# Mutations in a minibinder against ribonuclease P protein

At one end of the binding site stood an arginine that both hydrogen-bonded to the binder's backbone and paired with one of its aspartates. It belonged to the target, the ribonuclease P protein component of a Xanthomonadales bacterium. All structures and binding effects described here were computed predictions, not experimental findings.

Target sequence: MKFSRQSRLLKPAEFKLVFQRPIRSGDHYFRVLARANNIERHRLGMAVSRKTCPKAVGRNRIKRVVRESFRARLAGSRTAGASLDFVVMPTVQAASQSNKILDESLAAHWLRLTRKAGNHNAADRQDRLRTQK

Starting binder, 74 residues: SLSEYFDLEFPDPYPQQAFKDFYNFLVENGYGEEYLELFHDLDFLEAFFQFIGENPEYSEEDFRRFLEDFLARQ

Predicted structure:
């Protein structure tokens, strides 16, 4: 009996890193999702629509800006007890925007998402401290 | 093919495989070309990333239910 490719490729252990609801940050240029992972480093994913950014050179530029911003601002850093997987989804407006403005937008998203993740952990710790007598 | 709709990069193979599986589900079950346009929709992409994160062992029935629920919200 032939082994199904779908069954072979969808092993749960290989992707069983996050079952949490993602946290989200969005602006005019990017929609960014983040979830905690068990890898102990931040990781970057991207989905760049060909309809919203049809030229390959434009998509490659946006990807490069995203990768460089992630590398410069998140690589090697730790949120308060959590490492995150990010998925960046550029909007059509990102395709016509300067690298500087795109980098500033991404920096705000990284900061907001890491603070959200850290605040959840900090709030849990503070709650435990408040209930101690 | 799925590459006609977006560039997907992720450090794990699972998200890319999940998008391929959903694409094949649409084609193999006779969904029209208008459903393939969902791969350009950021609301759809976000919803699908949520779905595969919450359903790591998805089935075709899970895909059908996800699609019905997403379209009902539109």
């Amino acid at each position: 009996m032939k082994f199904s490719r779908q069954s072979r490729l969808l092993k749960p252990a290989e992707f069983k890193l996050v079952f949490q609801r993602p946290i989200r940050s969005g602006d005019h240029y990017f929609r960014v999702l983040a979830r905690a992972n068990n890898i102990e480093r931040h990781r970057l994913g991207m989905a760049v629509s060909r309809k919203t950014c049809p030229k390959a050179v434009g998509r490659n530029r946006i990807k490069r800006v995203v990768r460089e911003s992630f590398r410069a601002r998140l690589a090697g850093s730790r949120t308060a007890g959590a490492s995150l997987d990010f998925v960046v989804m550029p909007t059509v407006q990102a395709a016509s925007q300067s690298n500087k403005i795109l980098d500033e937008s991404l920096a705000a998203h990284w900061l907001r998402l890491t603070r959200k993740a850290g605040n959840h952990n900090a709030a849990d710790r503070q709650d435990r401290l408040r209930t101690q007598k | 093919s799925l590459s006609e709709y977006f560039d997907l990069e992720f450090p794990d193979p699972y998200p890319q495989q999940a998008f391929k599986d959903f694409y094949n589900f649409l084609v193999e079950n006779g969904y029209g070309e208008e459903y393939l346009e969902l791969f350009h929709d950021l609301d759809f992409l976000e919803a699908f990333f949520q779905f595969i994160g919450e359903n790591p062992e998805y089935s075709e029935e899970d895909f059908r239910r996800f699609l019905e629920d997403f379209l009902a919200r539109q």

The binder laid a short strand along target Met46 and Val48, while its third helix faced target Arg31, Leu33 and Val87. A script chose the mutations, making each variant from the best design so far, called the reference.

## Leu42Glu/Phe49Met

In the third helix, binder Leu42 touched target Thr91 and hydrogen-bonded through its backbone to Arg31. Binder Phe49 rested on target Leu33, Ala47, Val87 and Met89. When introduced together, Leu42Glu/Phe49Met severely impaired predicted binding. Both positions kept their backbone hydrogen bonds but lost their packing, and neither mutation could be blamed individually.

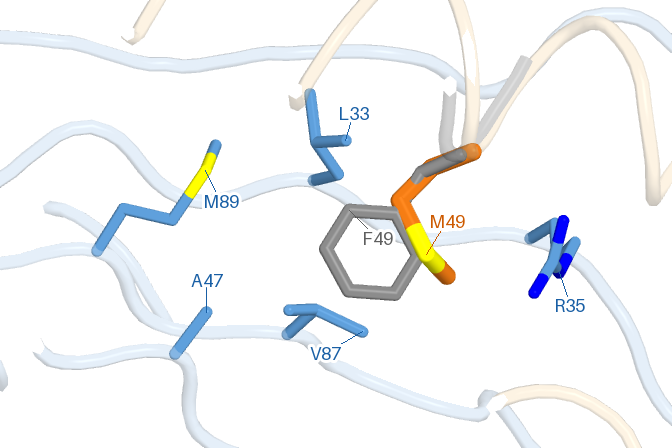
Phe49Met beside target Leu33, Arg35, Ala47, Val87 and Met89, with the old side chain gray, the new one orange and target residues blue. Throughout, dashed lines are the polar contacts of just the one model drawn; the text goes by what most predictions agree on, which may be fewer bonds.

## Leu42Phe/Phe49Ser

The same binder positions received an aromatic ring near target Thr91 and a small polar group near Leu33. Predicted affinity after Leu42Phe/Phe49Ser stood far below that of the reference. No reliable pose emerged, leaving no contacts to explain the loss.

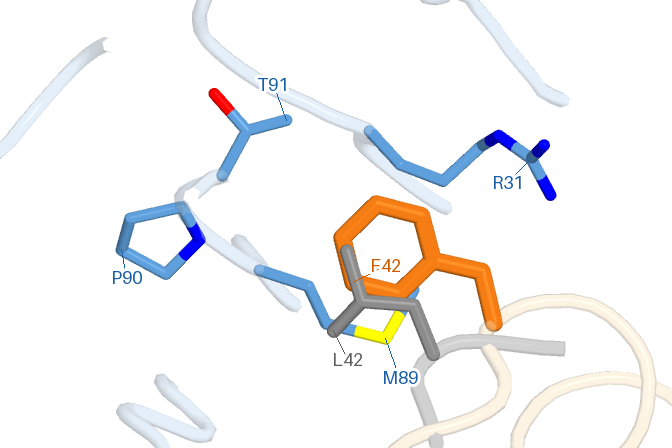
Leu42Phe with target Arg31, Met89, Pro90 and Thr91.

## His40Gln/Gly53Ser

Binder His40, in the second helix, hydrogen-bonded to target Ser49 and leaned on Lys51. Binder Gly53, in the third, only grazed target Val18, Phe19 and Arg35. His40Gln/Gly53Ser was favorable for modelled binding and became the reference. Gln40 bonded to the backbone of target Lys51, while Ser53 met target Pro22 and hydrogen-bonded to Arg35. Either new polar contact may have helped anchor the helices.

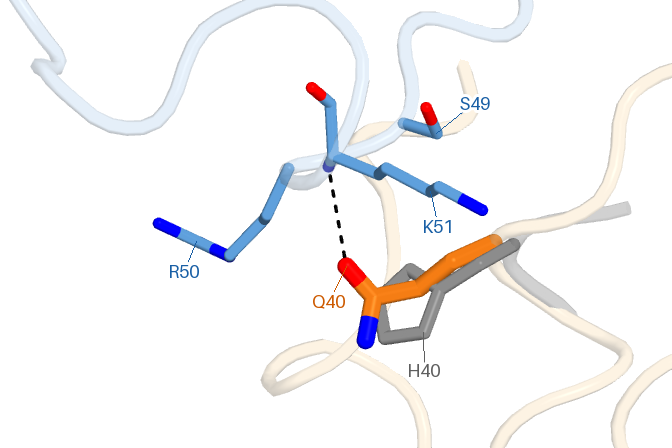
His40Gln with target Ser49, Arg50 and Lys51.

## Glu9Leu/Leu42Ile

In the binder strand, Glu9 paired with the backbone of target Met46 and formed salt bridges with Lys63 and Arg67. Binder Leu42 touched target Thr91. With Glu9Leu/Leu42Ile, the modelled complex seemed much more loosely bound. Its geometry was uncertain, but removing a carboxylate from this basic patch was a plausible cause.

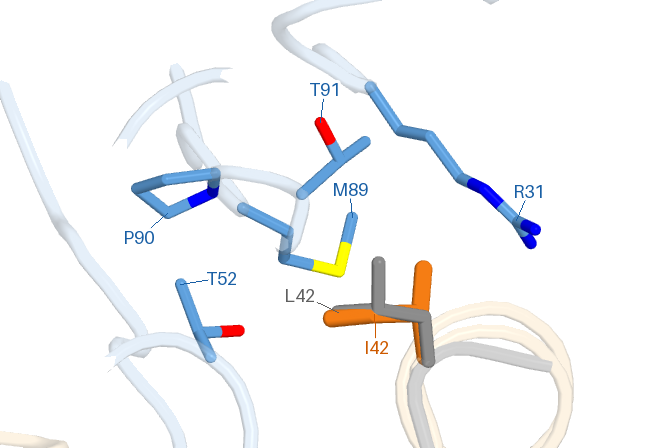
Leu42Ile overlaid on the reference pose, near target Arg31, Met89 and Thr91.

## Phe6Ile/Pro11Ile

Binder Phe6 lay against target Ala47 and Ser49, and binder Pro11, just past the strand, against target Arg43 and Leu44. The Phe6Ile/Pro11Ile form was predicted to perform better than the reference and replaced it. Ile6 kept the same partners, while Ile11 gained a backbone hydrogen bond to target Leu44. Proline lacks an amide hydrogen, so replacing it probably extended the strand pairing, although the mutations were not tested separately.

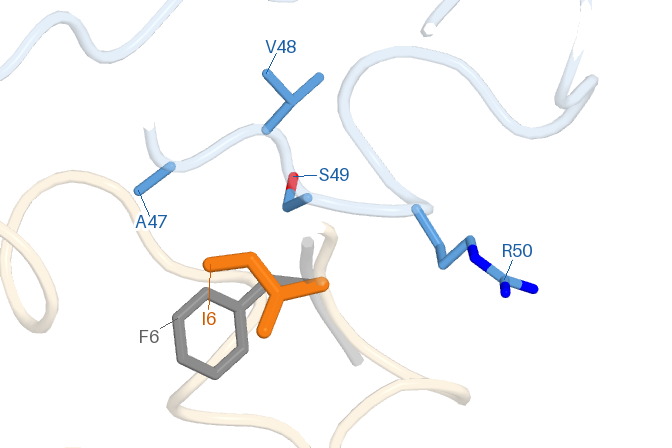
Phe6Ile with target Ala47, Val48, Ser49 and Arg50.

## Leu8Phe/Asp12Gly

Binder Leu8 contacted target Ala47, and binder Asp12, in the following loop, formed a salt bridge with target Arg43 near the like-charged Asp85. Introducing Leu8Phe/Asp12Gly impaired predicted binding. Phe8 still met Ala47, but the binder shifted, losing that salt bridge and the backbone bond to target Leu44. Extra bulk or a more flexible loop may have unsettled the strand's end.

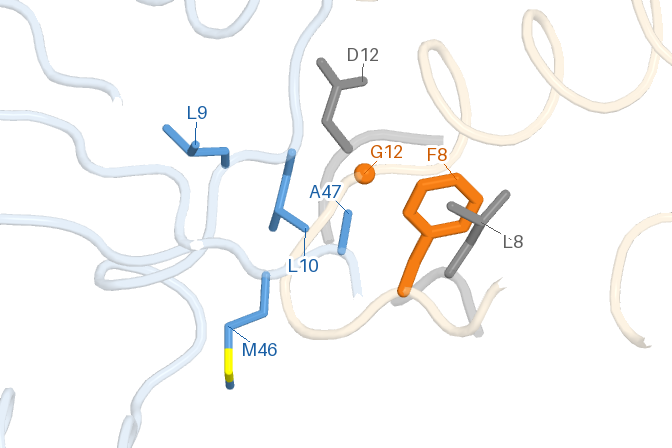
Asp12Gly and Leu8Phe near target Leu9, Leu10, Met46 and Ala47, with the reference overlaid on the variant's pose.

## Glu4His/Glu54Gly

Binder Glu4 skimmed target Arg50, and binder Glu54 sat at the fringe of target Phe19, Gln20 and Arg21. Computed affinity after Glu4His/Glu54Gly stood level with that of the reference, which was retained. His4 remained marginal and Gly54 made no lasting contact, suggesting that neither acid contributed much.

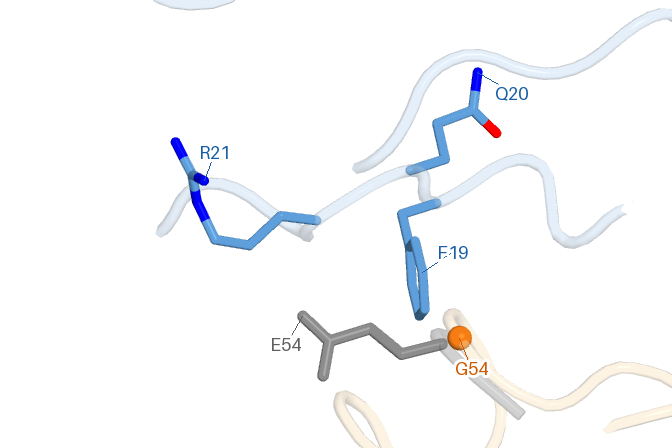
Glu54Gly with target Phe19, Gln20 and Arg21.

## Ile6Gln/Phe39His

Binder Ile6 covered target Ala47 and Ser49, and Phe39, in the binder's second helix, just reached that serine. Ile6Gln/Phe39His was strongly unfavorable for predicted binding. The binder could not be placed with confidence. Making both side chains polar may have disrupted hydrophobic packing beside the paired strands.

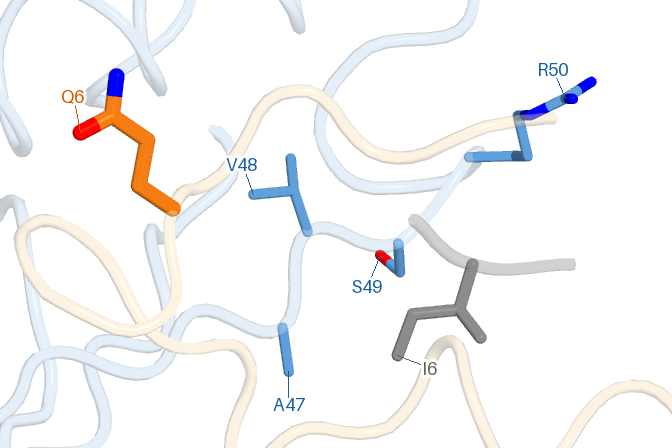
Ile6Gln overlaid on the reference pose, near target Ala47 and Ser49.

## Asp21Thr/Asp43Glu

Binder Asp21, in the first helix, touched target Phe3, while Asp43, in the third, paired with target Arg31. With Asp21Thr/Asp43Glu, the modelled complex seemed about as tightly bound, and the reference stayed. Thr21 let go of the target, apparently at little cost, and the longer Glu43 preserved the salt bridge.

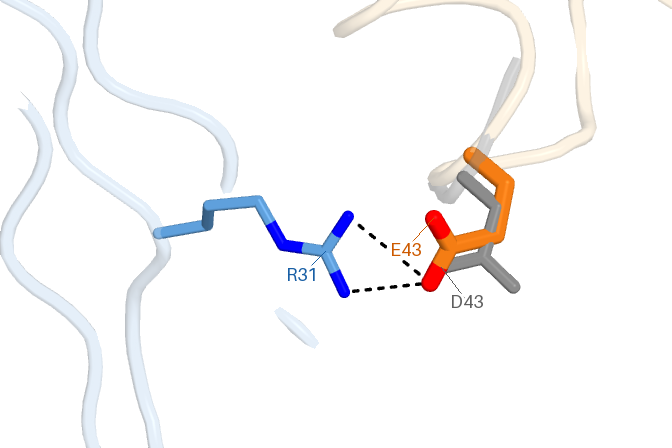
Asp43Glu with target Arg31.

## Asp43Thr/Phe49Ala

Binder Asp43 paired with target Arg31, and binder Phe49 spanned target Pro22, Leu33, Arg35 and Val87. The Asp43Thr/Phe49Ala form was predicted to perform on a par with the reference and was not kept. Both new side chains scarcely reached the target. New contacts may have compensated: binder Leu42 settled against target Arg31 and Met89, and binder Ser53 bonded to the backbone of target Gln20.

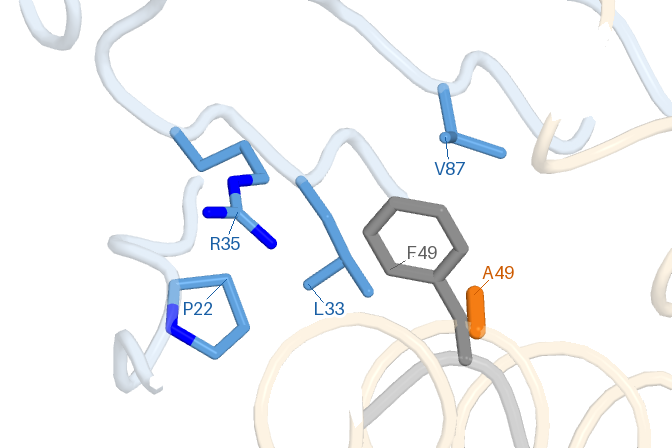
Phe49Ala with target Pro22, Leu33, Arg35 and Val87.

## Leu8Met/Glu9Tyr

Binder Leu8 rested on target Ala47, while its neighbor Glu9 engaged target Met46 and Arg67. In this binder, Leu8Met/Glu9Tyr greatly impaired predicted binding. No dependable pose was found. Tyrosine could not supply glutamate's negative charge, a likely liability, though the methionine may also have contributed.

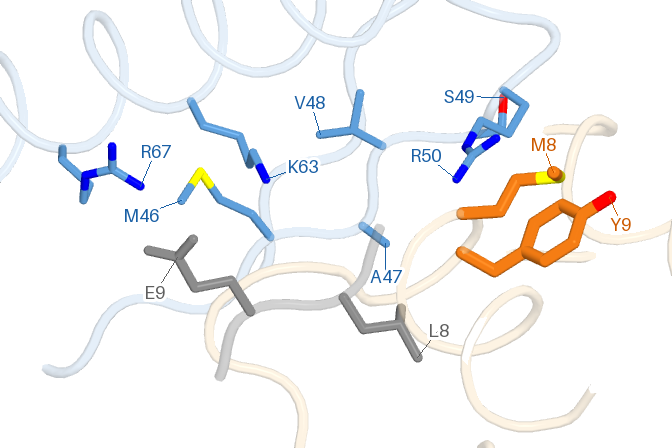
Glu9Tyr and Leu8Met overlaid on the reference pose, near target Met46, Ala47, Lys63 and Arg67.

## Ile6Lys/Phe63Tyr

Binder Ile6 sat on target Ala47 and Ser49, whereas Phe63, in the binder's fourth helix, had no stable target contact. Expected affinity after Ile6Lys/Phe63Tyr fell far below that of the reference. The binder adopted a different pose, with Lys6 only brushing target Arg50. Lysine probably suited this basic neighborhood poorly, but Tyr63 might also have disturbed the binder's fold.

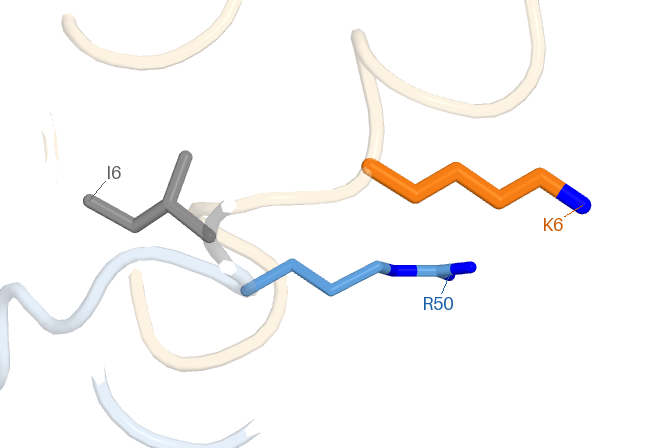
Ile6Lys near target Arg50, with the reference overlaid on the variant's pose.

## Leu42Phe/Phe63Leu

Binder Leu42 touched target Thr91, and binder Phe63 lay outside the interface. Leu42Phe/Phe63Leu was highly unfavorable for computed binding. Phe42 spread across target Arg31, Met89, Pro90 and Thr91, yet binder Ile11 lost its backbone bond to target Leu44. Either the added ring or altered packing within the binder may have strained the strand pairing.

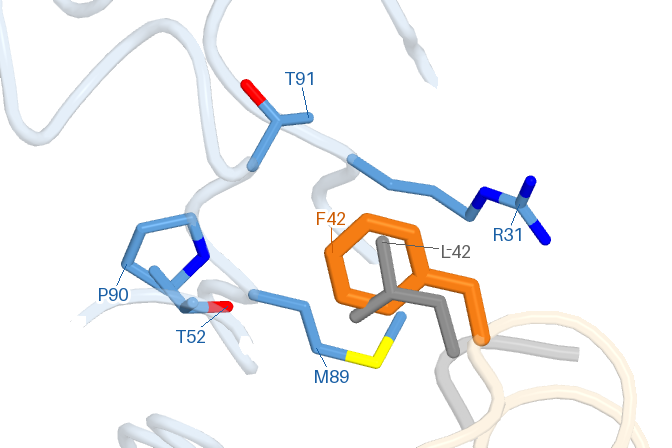
Leu42Phe with target Arg31, Met89, Pro90 and Thr91.

## Leu42Ile/Pro56Ile

Binder Leu42 met target Thr91, and Pro56, in a binder loop, met target Phe19. With Leu42Ile/Pro56Ile, the predicted complex seemed about as tightly bound, so the reference remained. Ile42 moved onto target Arg31 and Met89, and Ile56 reached target Leu9, Phe15 and Phe19, without evident benefit. Tolerance of Ile42 here pointed to Glu9Leu as the problem in Glu9Leu/Leu42Ile.

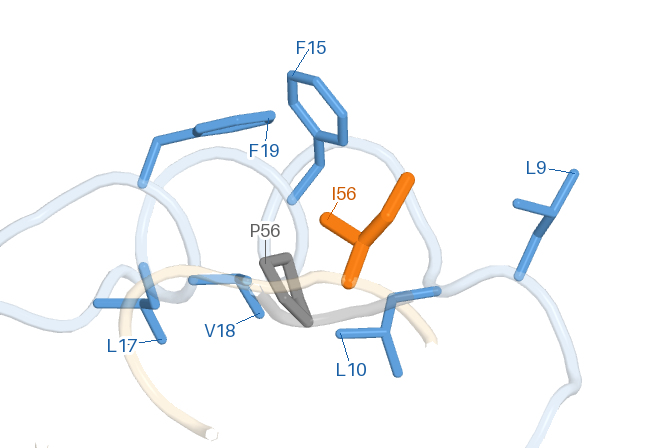
Pro56Ile with target Leu9, Phe15 and Phe19.

## Glu9Asp/Asp21Val

Binder Glu9 held target Met46 and Arg67, and binder Asp21 touched target Phe3. The Glu9Asp/Asp21Val form performed on a par with the reference in the predictions and was not adopted. Val21 made no steady contact, but Asp9 kept the backbone pairing and salt bridge. Charge therefore seemed more important than length at binder position 9.

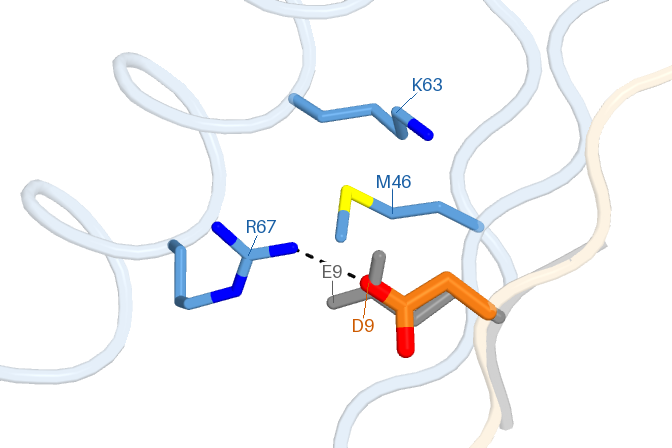
Glu9Asp with target Met46, Lys63 and Arg67.

## Glu9Met/Leu42Phe

Binder Glu9 paired with target Arg67, and binder Leu42 bordered target Thr91. Once introduced, Glu9Met/Leu42Phe sharply impaired modelled binding. No trustworthy pose resulted. The lost charge and the added ring had each appeared in earlier poor variants, so either could have been responsible.

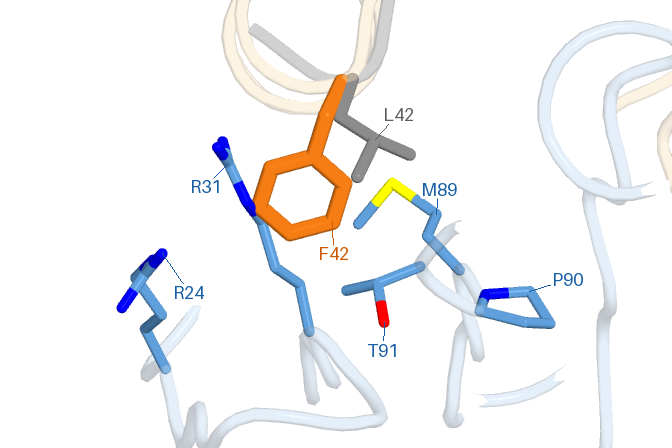
Leu42Phe overlaid on the reference pose, near target Arg24, Arg31, Met89 and Thr91.

## Glu9Met/Phe10His

Along the binder strand, Glu9 engaged target Met46 and Arg67, and Phe10 covered target Gly45 and Val87. Predicted affinity after Glu9Met/Phe10His stood far below that of the reference. The pose shifted: Met9 lost steady contact, His10 made a backbone hydrogen bond to target Lys63, and the bond to target Leu44 disappeared. Losing a charge and a hydrophobic contact together probably dislodged the strand.

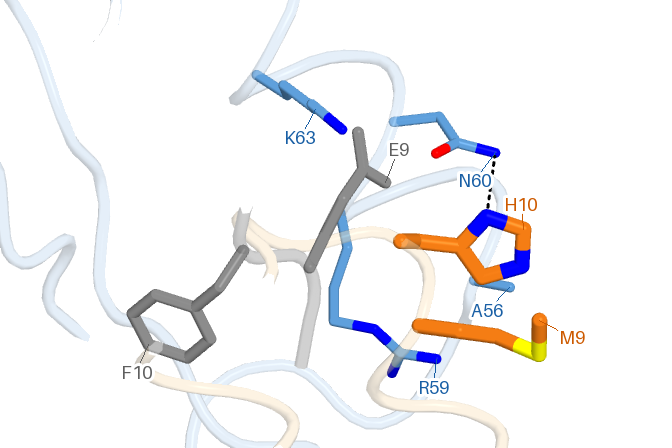
Phe10His and Glu9Met near target Arg59, Asn60 and Lys63, with the reference overlaid on the variant's pose.

## Leu42His/Glu60Arg

Binder Leu42 rested on target Thr91, while Glu60, in the binder's fourth helix, had no regular target partner. Leu42His/Glu60Arg was roughly neutral for predicted binding and was not carried forward. His42 contacted target Met89 and Thr91 and hydrogen-bonded to Arg31 and the Pro90 backbone. Binder Arg60 stayed uninvolved. The new bonds may merely have repaid the cost of shielding a polar ring from water.

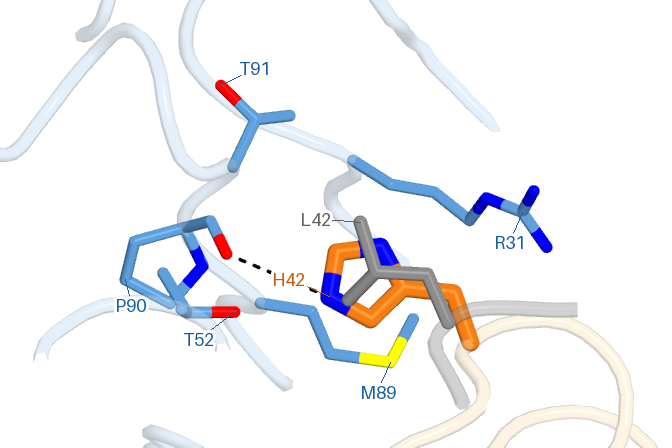
Leu42His with target Arg31, Met89, Pro90 and Thr91.

## Glu46Asn/Tyr58Ile

Binder Glu46, in the third helix, formed salt bridges with target Arg24 and Arg31 and lay against Leu33. Tyr58, in a binder loop, touched target Phe3. With Glu46Asn/Tyr58Ile, the modelled complex seemed more loosely bound. Asn46 made only a hydrogen bond to target Arg24, and Ile58 moved to target Leu10. Lost charge pairing was a likely cause, though it was not isolated.

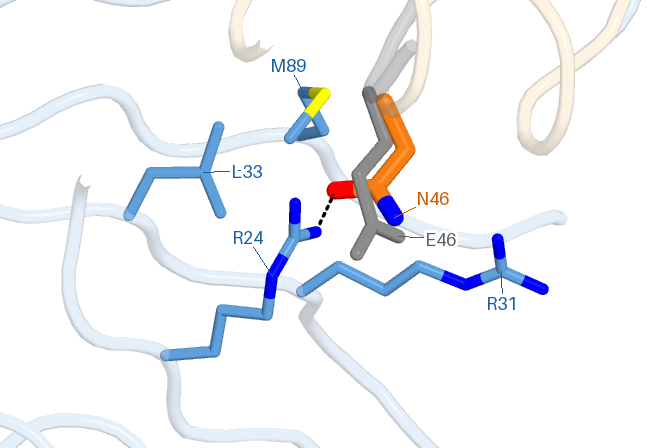
Glu46Asn with target Arg24, Arg31, Leu33 and Met89.

## Phe6Ile/Pro11Ile/His40Gln/Gly53Ser

The best design overall carried these four mutations. It had a confidently modelled interface and was predicted to bind better than the starting binder.

Final sequence: SLSEYIDLEFIDPYPQQAFKDFYNFLVENGYGEEYLELFQDLDFLEAFFQFISENPEYSEEDFRRFLEDFLARQ

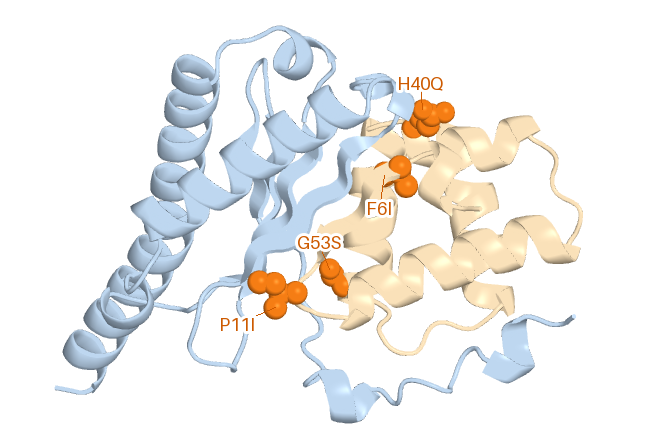
The whole complex, with the target pale blue, the binder pale orange and side chains that differ from the start as orange spheres.

## What the predictions favored

Above all, the predictions favored a binder strand paired with the backbone of target Leu44, Met46, Val48 and Arg50. The preferred strand had hydrophobic residues at binder positions 6, 8 and 10, followed by isoleucine with its available backbone amide at 11. Position 9 called for glutamate or aspartate facing target Arg67. Binder Asp7 paired with target Arg50, Arg59 and Lys63 but was never varied.

Elsewhere, the favored binder kept Asp12 against target Arg43 and Glu46 against target Arg24 and Arg31, with Gln40 and Ser53 supplying hydrogen bonds. Binder position 42 accepted leucine, isoleucine or histidine. Asp43 and Phe49 could be trimmed together, although earlier variants carrying Met49 or Ser49 fared badly.

The predictions argued against an uncharged residue at binder position 9, a polar or positive one at 6, phenylalanine at 42, and changes that broke the backbone bond to target Leu44. Because mutations always came in pairs, these single-position preferences remained inferences.